Researcher: The target is an antigenic cell wall galactomannoprotein from Agaricineae, possibly a single domain of it: MVHITPFFLLSIATGISLATPTERTVPQVLADINVVSTRVTSLDNAITAFPLTGGSLVAALGIHTSAGTVITSLKAATGNATGPVDEIDGNSILNAVQAFEPTIQHALAEIVVKKPAFVALPVGGLPLLILQDLRFLKGNTTEFSSALIENAPESLIPAATALQNGILESFDTAISAYT

The starting design is a 73-residue minibinder: SDEIEEMEEGLKELKKLLKIMAKIEKNGGVITEKMVKAFIKLYDKIMEIDSEEAVKAKEELIEEIEKAIEKNQ

The two are predicted to dock like this:
Amino acid sequence: MVHITPFFLLSIATGISLATPTERTVPQVLADINVVSTRVTSLDNAITAFPLTGGSLVAALGIHTSAGTVITSLKAATGNATGPVDEIDGNSILNAVQAFEPTIQHALAEIVVKKPAFVALPVGGLPLLILQDLRFLKGNTTEFSSALIENAPESLIPAATALQNGILESFDTAISAYT
Amino acid sequence: SDEIEEMEEGLKELKKLLKIMAKIEKNGGVITEKMVKAFIKLYDKIMEIDSEEAVKAKEELIEEIEKAIEKNQ
């Protein structure tokens, strides 16, 4: 690492290149998925805990900030999903995403259920803020999952594509409810 | 460097605003729309800063927000 800090990180990518061997890329992608999963779980918990009546404005802002943490983790994960993976590693990645997909689905269903709770708050614009969050979450989920599919072995593309489509349909349902 | 200094000043202001808002709600007072909009604007601007130097500060901010929500309940 040397030294005229942000500019020289790109110059010194010879030993720290983002074009890493497949083996180093896969552990990082799995770690990134774990971060995404943890943050989606926190977001789902925050939405679930939000009451239908008498909700806290601080807690509603917490849902927005929690969505932001998921977005940031998706962008980081996309940046690391850069090399082809073999069938064993591809199955590990697919299984990791499948493991927390029910949490994604629950959060998207729950944010629809909670729309009246946000409309009832004494501050306008919260439903529009949530719609914006949903659109950014969908966009970043699309980018991450597409990067994974692009690098997936041919045998796993159908399953990975079906998983992506199911998640994106649930995003579309939630976005439609807030449009 | 100027971007990081602005971030650090903004973080300080945001943490102060969060503490005020959480205290108002805990005591049954009124959080104004102006406070909510100021929080959102400042938070979103800070989170848009794409710098390795900012990563730890952003994570600490998020943790403080989560703690404030928990203590308010």

Where does it sit on the target?

Modeller: Every structure and outcome here is a computer prediction of the interface, and none is a laboratory measurement. The site is mostly helical. It runs from the target's S56 through L57, V58, A59, L61, H64 and T65 to T69, with V123 and L129 alongside.

The binder has three helices. On helix 1, E25 hydrogen-bonds to the target's S56 and to the backbone of L57 and V58, and I31 in the following loop rests on L57. Helix 2 places E33 and V36 against the target's V123, F39 against L61 and T65, and I40 against L61 and L129. Its Y43 lies on the target's H64 and T65, and its D44 hydrogen-bonds to H64. From helix 3, I62 meets the target's T69, I65 meets T65, and I69 meets V58 and A59.

Researcher: Taking that design as the parent sequence, what does V30→N do?

Modeller: It is predicted to strengthen binding. Binder position 30 is in the loop after helix 1, and neither valine nor asparagine keeps a steady contact with the target, so the contacts don't explain the gain. Asparagine is polar and often comfortable in turns, so it might help the loop that carries I31. This mutant becomes the parent sequence.

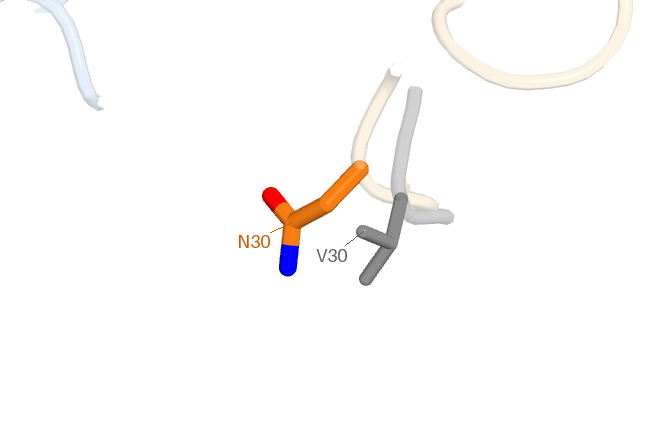
V30→N, with no target residue near enough to draw; close-ups show the old side chain in gray, the new one in orange and target residues in blue. The close-ups each come from a single predicted structure, whose polar contacts are dashed; a bond that most other predictions lack is treated as absent in the text.

Researcher: What about E25→L, on helix 1?

Modeller: That swap is predicted to weaken binding greatly. The glutamate lies against the target's S56, L57 and V58, hydrogen-bonding to the serine and to the backbone just after it. With leucine, no reliable bound arrangement emerges. Leucine's side chain cannot accept hydrogen bonds, so losing those links is the likely cause. The parent sequence keeps E25.

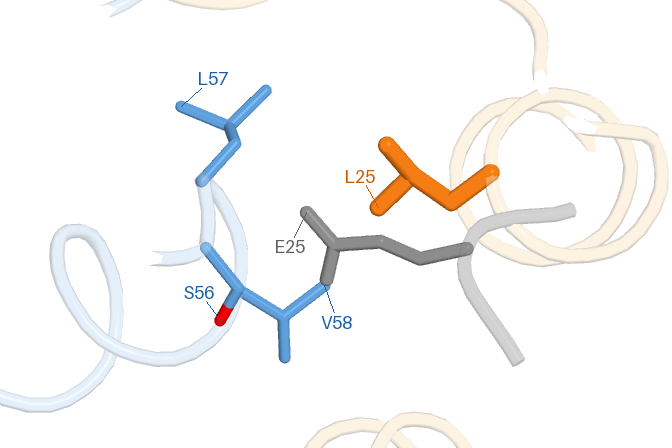
E25→L beside the target's S56, L57 and V58.

Researcher: And E52→A, on helix 3?

Modeller: Predicted binding is essentially unchanged. Neither the glutamate nor the alanine engages the target consistently, so removing this charge appears to cost the interface nothing and offer it nothing. The swap is not carried forward.

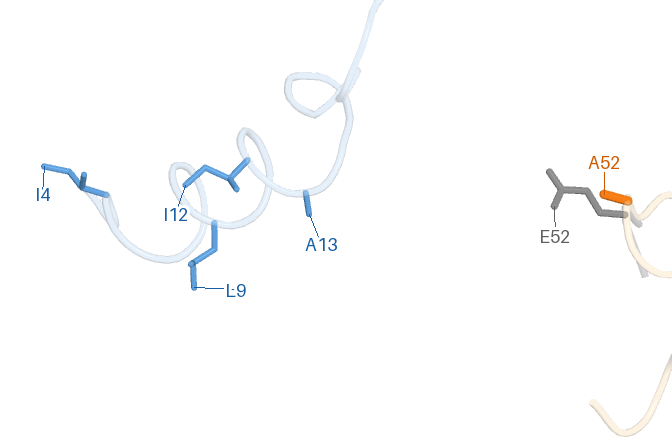
E52→A with the target's I4, L9, I12 and A13.

Researcher: How does Y43→F fare?

Modeller: Removing that hydroxyl is predicted to strengthen binding. The tyrosine on helix 2 lies against the target's H64 and T65 and hydrogen-bonds to the T65 backbone. Phenylalanine gives up the bond but keeps the ring against both residues. A hydroxyl must shed water to enter an interface, and this one's bond may not repay that cost. F43 joins N30 in the parent sequence.

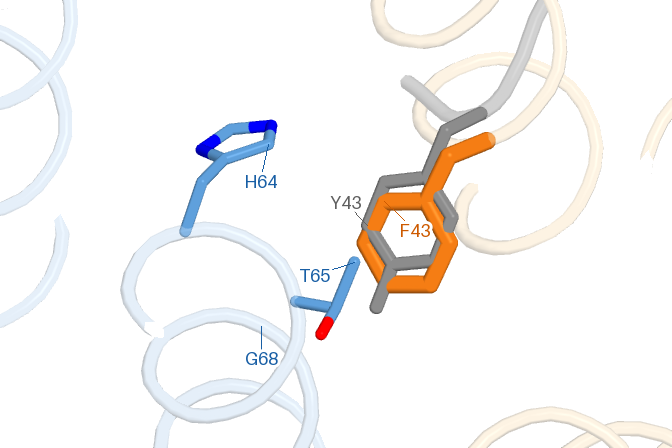
Y43→F with the target's H64, T65 and G68.

Researcher: What happens with I69→L, near the end of helix 3?

Modeller: It makes little difference to predicted binding. In the current parent sequence, the isoleucine only grazes the target's V58 and G62, whereas leucine settles against G62 and T65. Elsewhere the binder's I40 picks up the target's H64, while the binder's I65 loses T65. Rearranging the same bulk seems to trade one contact for another, and the parent sequence stays as it is.

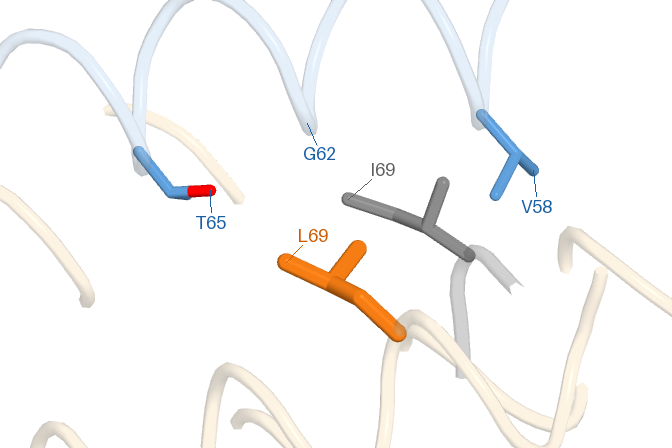
I69→L with the target's V58, G62 and T65, the old binder overlaid on the new pose.

Researcher: What does E25→M give?

Modeller: Methionine is predicted to weaken binding sharply. The binder's glutamate bonds to the target's S56 and the L57 backbone while touching S56 and V58, and the mutant has no dependable placement on the target. Methionine is long and flexible like glutamate, which suggests that reach cannot substitute for the carboxylate. E25 stays.

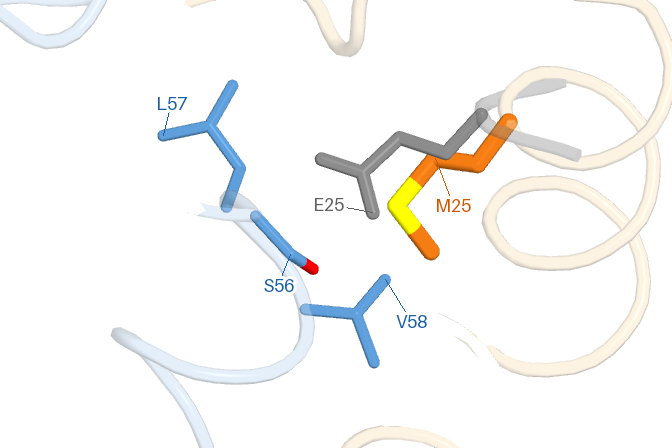
E25→M near the target's S56, L57 and V58, with the mutant superimposed on the earlier design's pose.

Researcher: And E59→D, on helix 3?

Modeller: The prediction for binding is about level. The binder's E59 forms a salt bridge with the target's R39 in this parent sequence, and aspartate forms it too. The arginine can apparently reach an acid that is one carbon shorter. The swap is set aside.

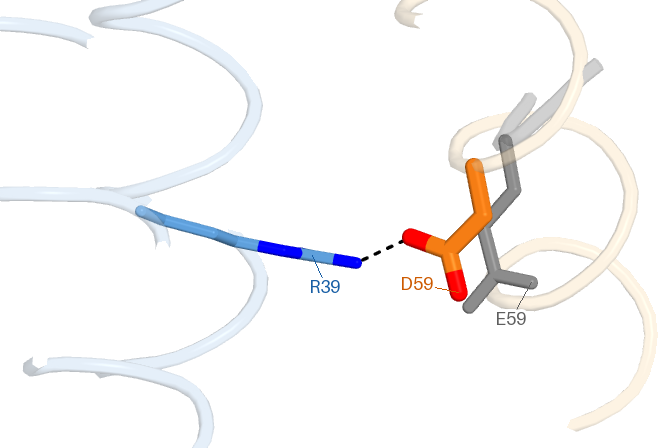
E59→D next to the target's R39.

Researcher: What does E25→L do now that the parent sequence carries F43?

Modeller: Again it is predicted to weaken binding greatly. Leucine cannot reproduce the glutamate's hydrogen bonds to the target's S56 and L57 backbone, and no trustworthy complex results. The swap on helix 2 evidently does not make up for that, so the glutamate remains.

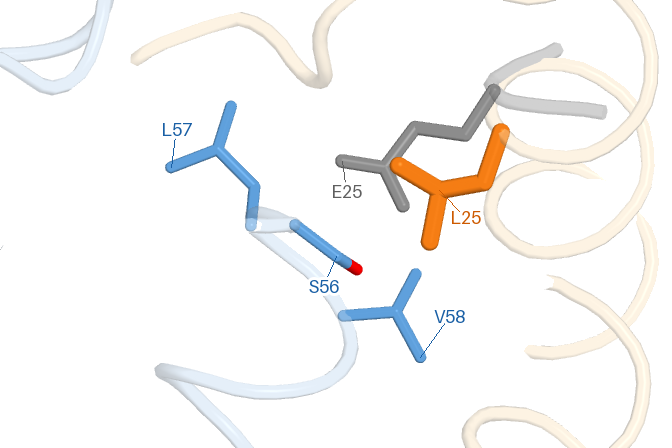
E25→L with the target's S56, L57 and V58, the mutant overlaid on the earlier design's pose.

Researcher: How about F39→Y, on helix 2?

Modeller: Binding is predicted to stay much the same. The phenylalanine presses on the target's L61 and T65, while tyrosine keeps L61 and makes a hydrogen bond to T65. The binder's I69 also gains contact with the target's T65, and its Q73 with A59. These additions bring no clear benefit, perhaps because the new bond only offsets the water the hydroxyl gives up. The parent sequence retains F39.

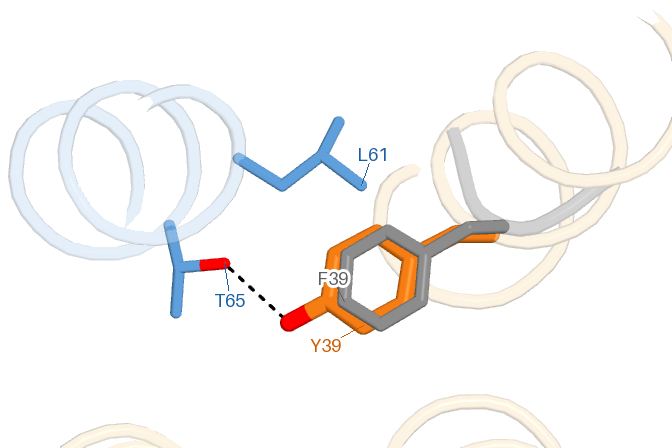
F39→Y against the target's L61 and T65.

Researcher: What comes of E59→Q?

Modeller: There is no appreciable change in predicted binding. Neutral glutamine loses the salt bridge and merely brushes the target's R39. Together with the aspartate mutant, this suggests that the charge pair contributes little, as is common for salt bridges exposed to water. The parent sequence keeps E59.

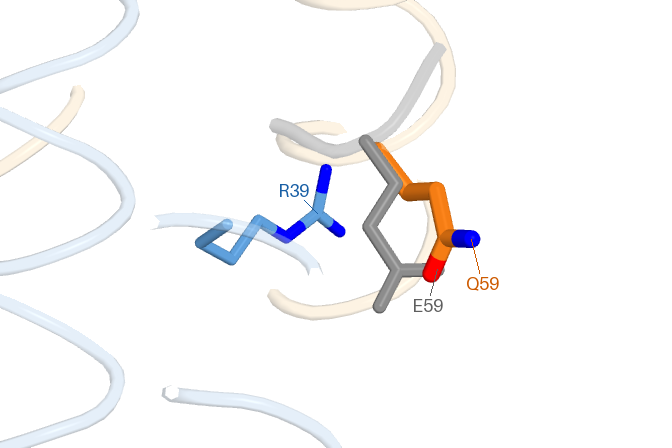
E59→Q next to the target's R39.

Researcher: And I31→V, in the loop after helix 1?

Modeller: This one is predicted to weaken binding. Both side chains rest on the target's L57, and the binder's I40 even adds a contact with H64, so the contacts alone don't account for the loss. Valine is a carbon smaller and may cover the leucine less fully. I31 is retained.

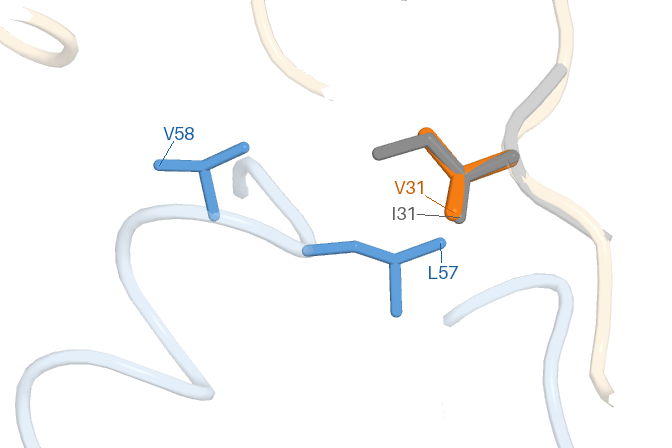
I31→V with the target's L57 and V58.

Researcher: What is the outcome for E25→Y?

Modeller: Tyrosine is predicted to weaken binding by a wide margin. The glutamate's bonds to the target's S56 and L57 backbone give way to a model with no convincing docking position. Tyrosine can hydrogen-bond, but through a neutral hydroxyl on a bulky ring. Considered with leucine and methionine, it suggests that this spot needs the carboxylate's particular charge or geometry. The parent sequence is unchanged.

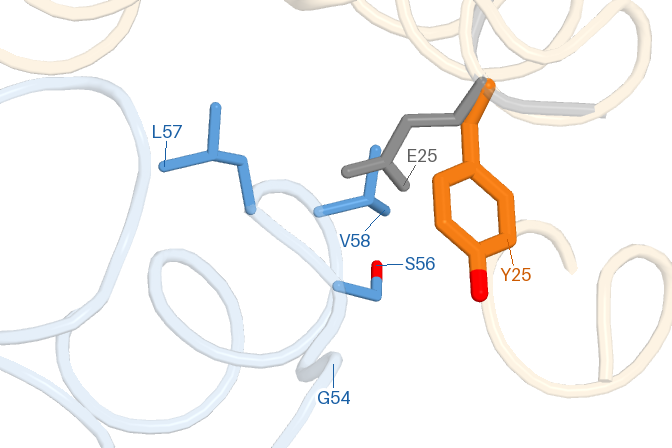
E25→Y near the target's G54, S56, L57 and V58, with the mutant placed on the earlier design's pose.

Researcher: How does L18→Y, also on helix 1, turn out?

Modeller: It is predicted to weaken binding substantially. The leucine makes only glancing contact with the target's V58. Tyrosine leans on V58 more fully, but the binder's I65 loses its contact with the target's T65. The larger ring may disturb how the binder's helices fit together or sit on the site. L18 stays.

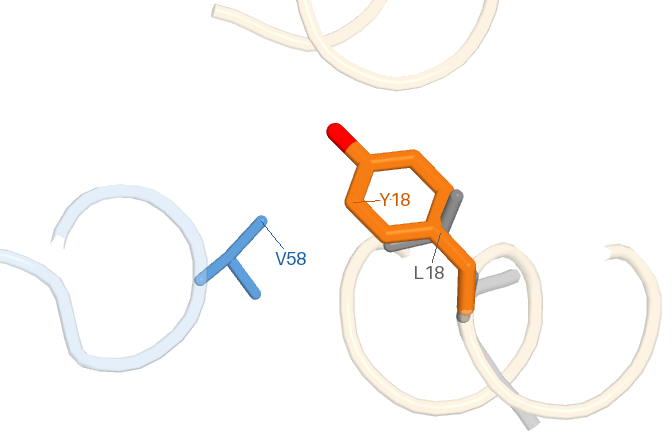
L18→Y beside the target's V58.

Researcher: What about I40→M, on helix 2?

Modeller: That swap is predicted to weaken binding markedly. Isoleucine sits against the target's L61 and L129, and methionine keeps both and reaches H64 as well. No missing contact explains the drop. A longer, more flexible chain may fit this hydrophobic patch less well than a compact, branched one. The parent sequence keeps I40.

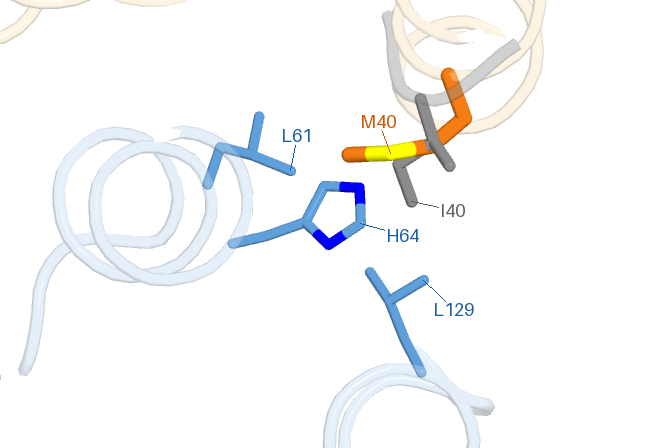
I40→M among the target's L61, H64 and L129.

Researcher: And I69→A?

Modeller: Alanine is predicted to strengthen binding greatly. Where isoleucine only skims the target's V58 and G62, alanine nestles against V58 and A59. The binder's terminal Q73 now hydrogen-bonds to the backbone of the target's A49 and lies against P51. In exchange, the binder's F43 loses the target's H64, and its E59 loses the salt bridge to R39.

A plausible reading is that the small side chain lets the end of helix 3 approach more closely. That would also fit the unchanged prediction for leucine, which is as bulky as isoleucine. A69 enters the parent sequence.

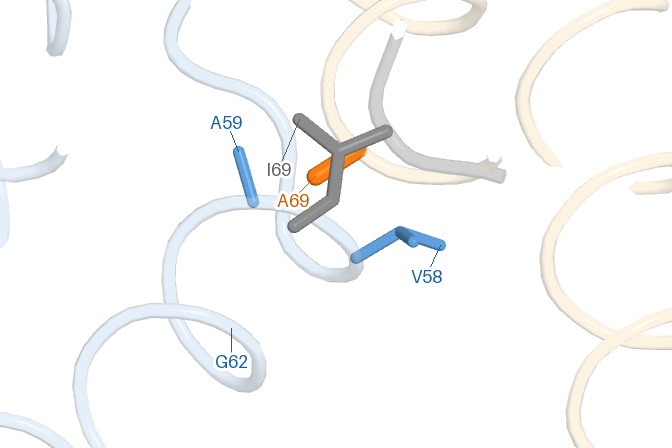
I69→A with the target's V58, A59 and G62.

Researcher: What does I49→V do?

Modeller: Predicted binding holds about steady. Binder position 49 lies in the loop between helices 2 and 3, and has no lasting contact with the target as either residue. Trimming a carbon there seems to be tolerated, but the swap is not adopted.

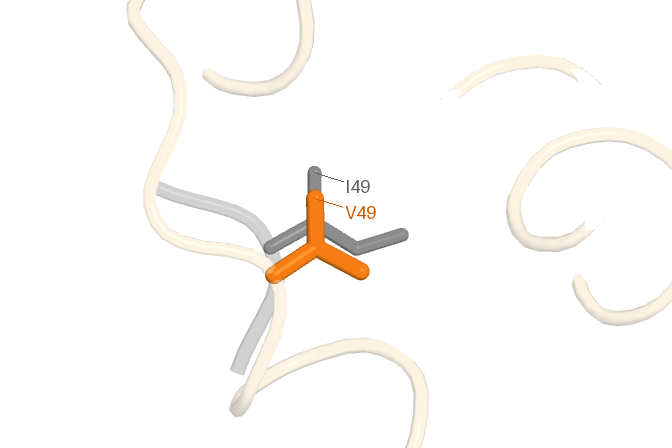
I49→V, with no target residue close enough to be drawn.

Researcher: And I40→V?

Modeller: It is predicted to leave binding about where it is. Isoleucine contacts the target's L61 and L129, while valine contacts H64 and L129. Valine shares isoleucine's branching close to the backbone, which methionine lacks, so compact shape may matter more here than touching L61. The parent sequence retains I40.

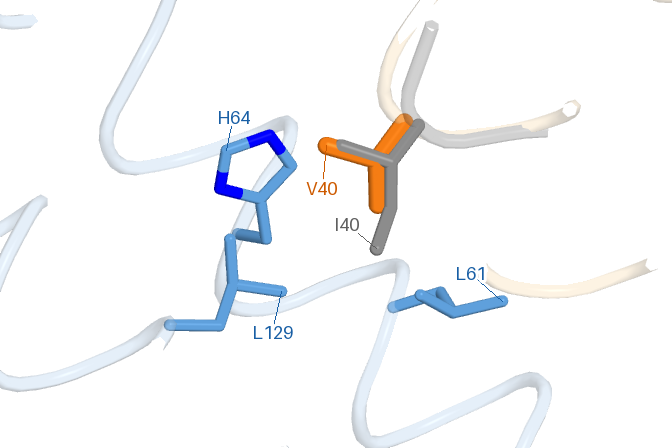
I40→V among the target's L61, H64 and L129.

Researcher: Which design comes out best overall?

Modeller: The one carrying V30→N/Y43→F/I69→A. That combination is predicted to strengthen binding greatly over the starting design, and its interface is modelled with confidence.

Its sequence is: SDEIEEMEEGLKELKKLLKIMAKIEKNGGNITEKMVKAFIKLFDKIMEIDSEEAVKAKEELIEEIEKAAEKNQ

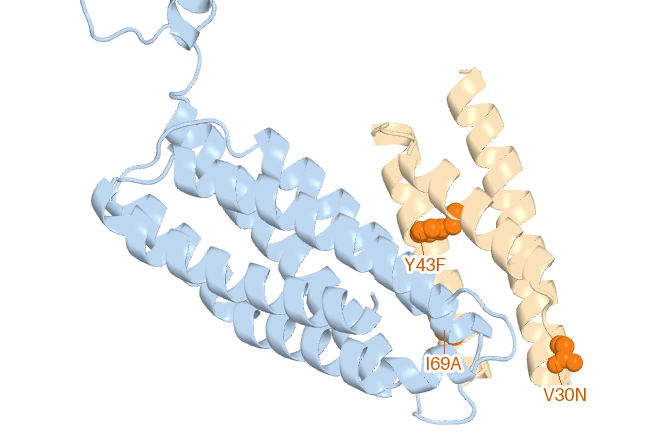
The final complex, with the target in pale blue, the binder in pale orange and the side chains that differ from the start as orange spheres.

Researcher: So what does this target want from a binder?

Modeller: The predictions favor a polar anchor beside a closely fitted hydrophobic surface. The anchor is the binder's E25, bonded to the target's S56 and L57 backbone, with isoleucine at binder position 31 covering L57. On helix 2, they favor an aromatic ring at 39 over the target's L61 and T65, a compact branched residue at 40 by L129, and phenylalanine over tyrosine at 43 against T65. On helix 3, they favor alanine at 69 against the target's V58 and A59, with the binder's Q73 reaching A49 and P51. Asparagine is preferred to valine at binder position 30, for reasons the contacts don't reveal.

The binder's E33 and V36 on the target's V123, D44 on H64, I62 on T69 and I65 on T65 complete the interface, though no swap tests them. The swaps at binder positions 49, 52 and 59 matter little.

The predictions argue against hydrophobic or aromatic replacements for the binder's E25, and against valine at 31, tyrosine at 18 and methionine at 40. They also caution against adding contacts for their own sake, since a longer or bulkier side chain can touch more of this target and still be predicted to weaken binding.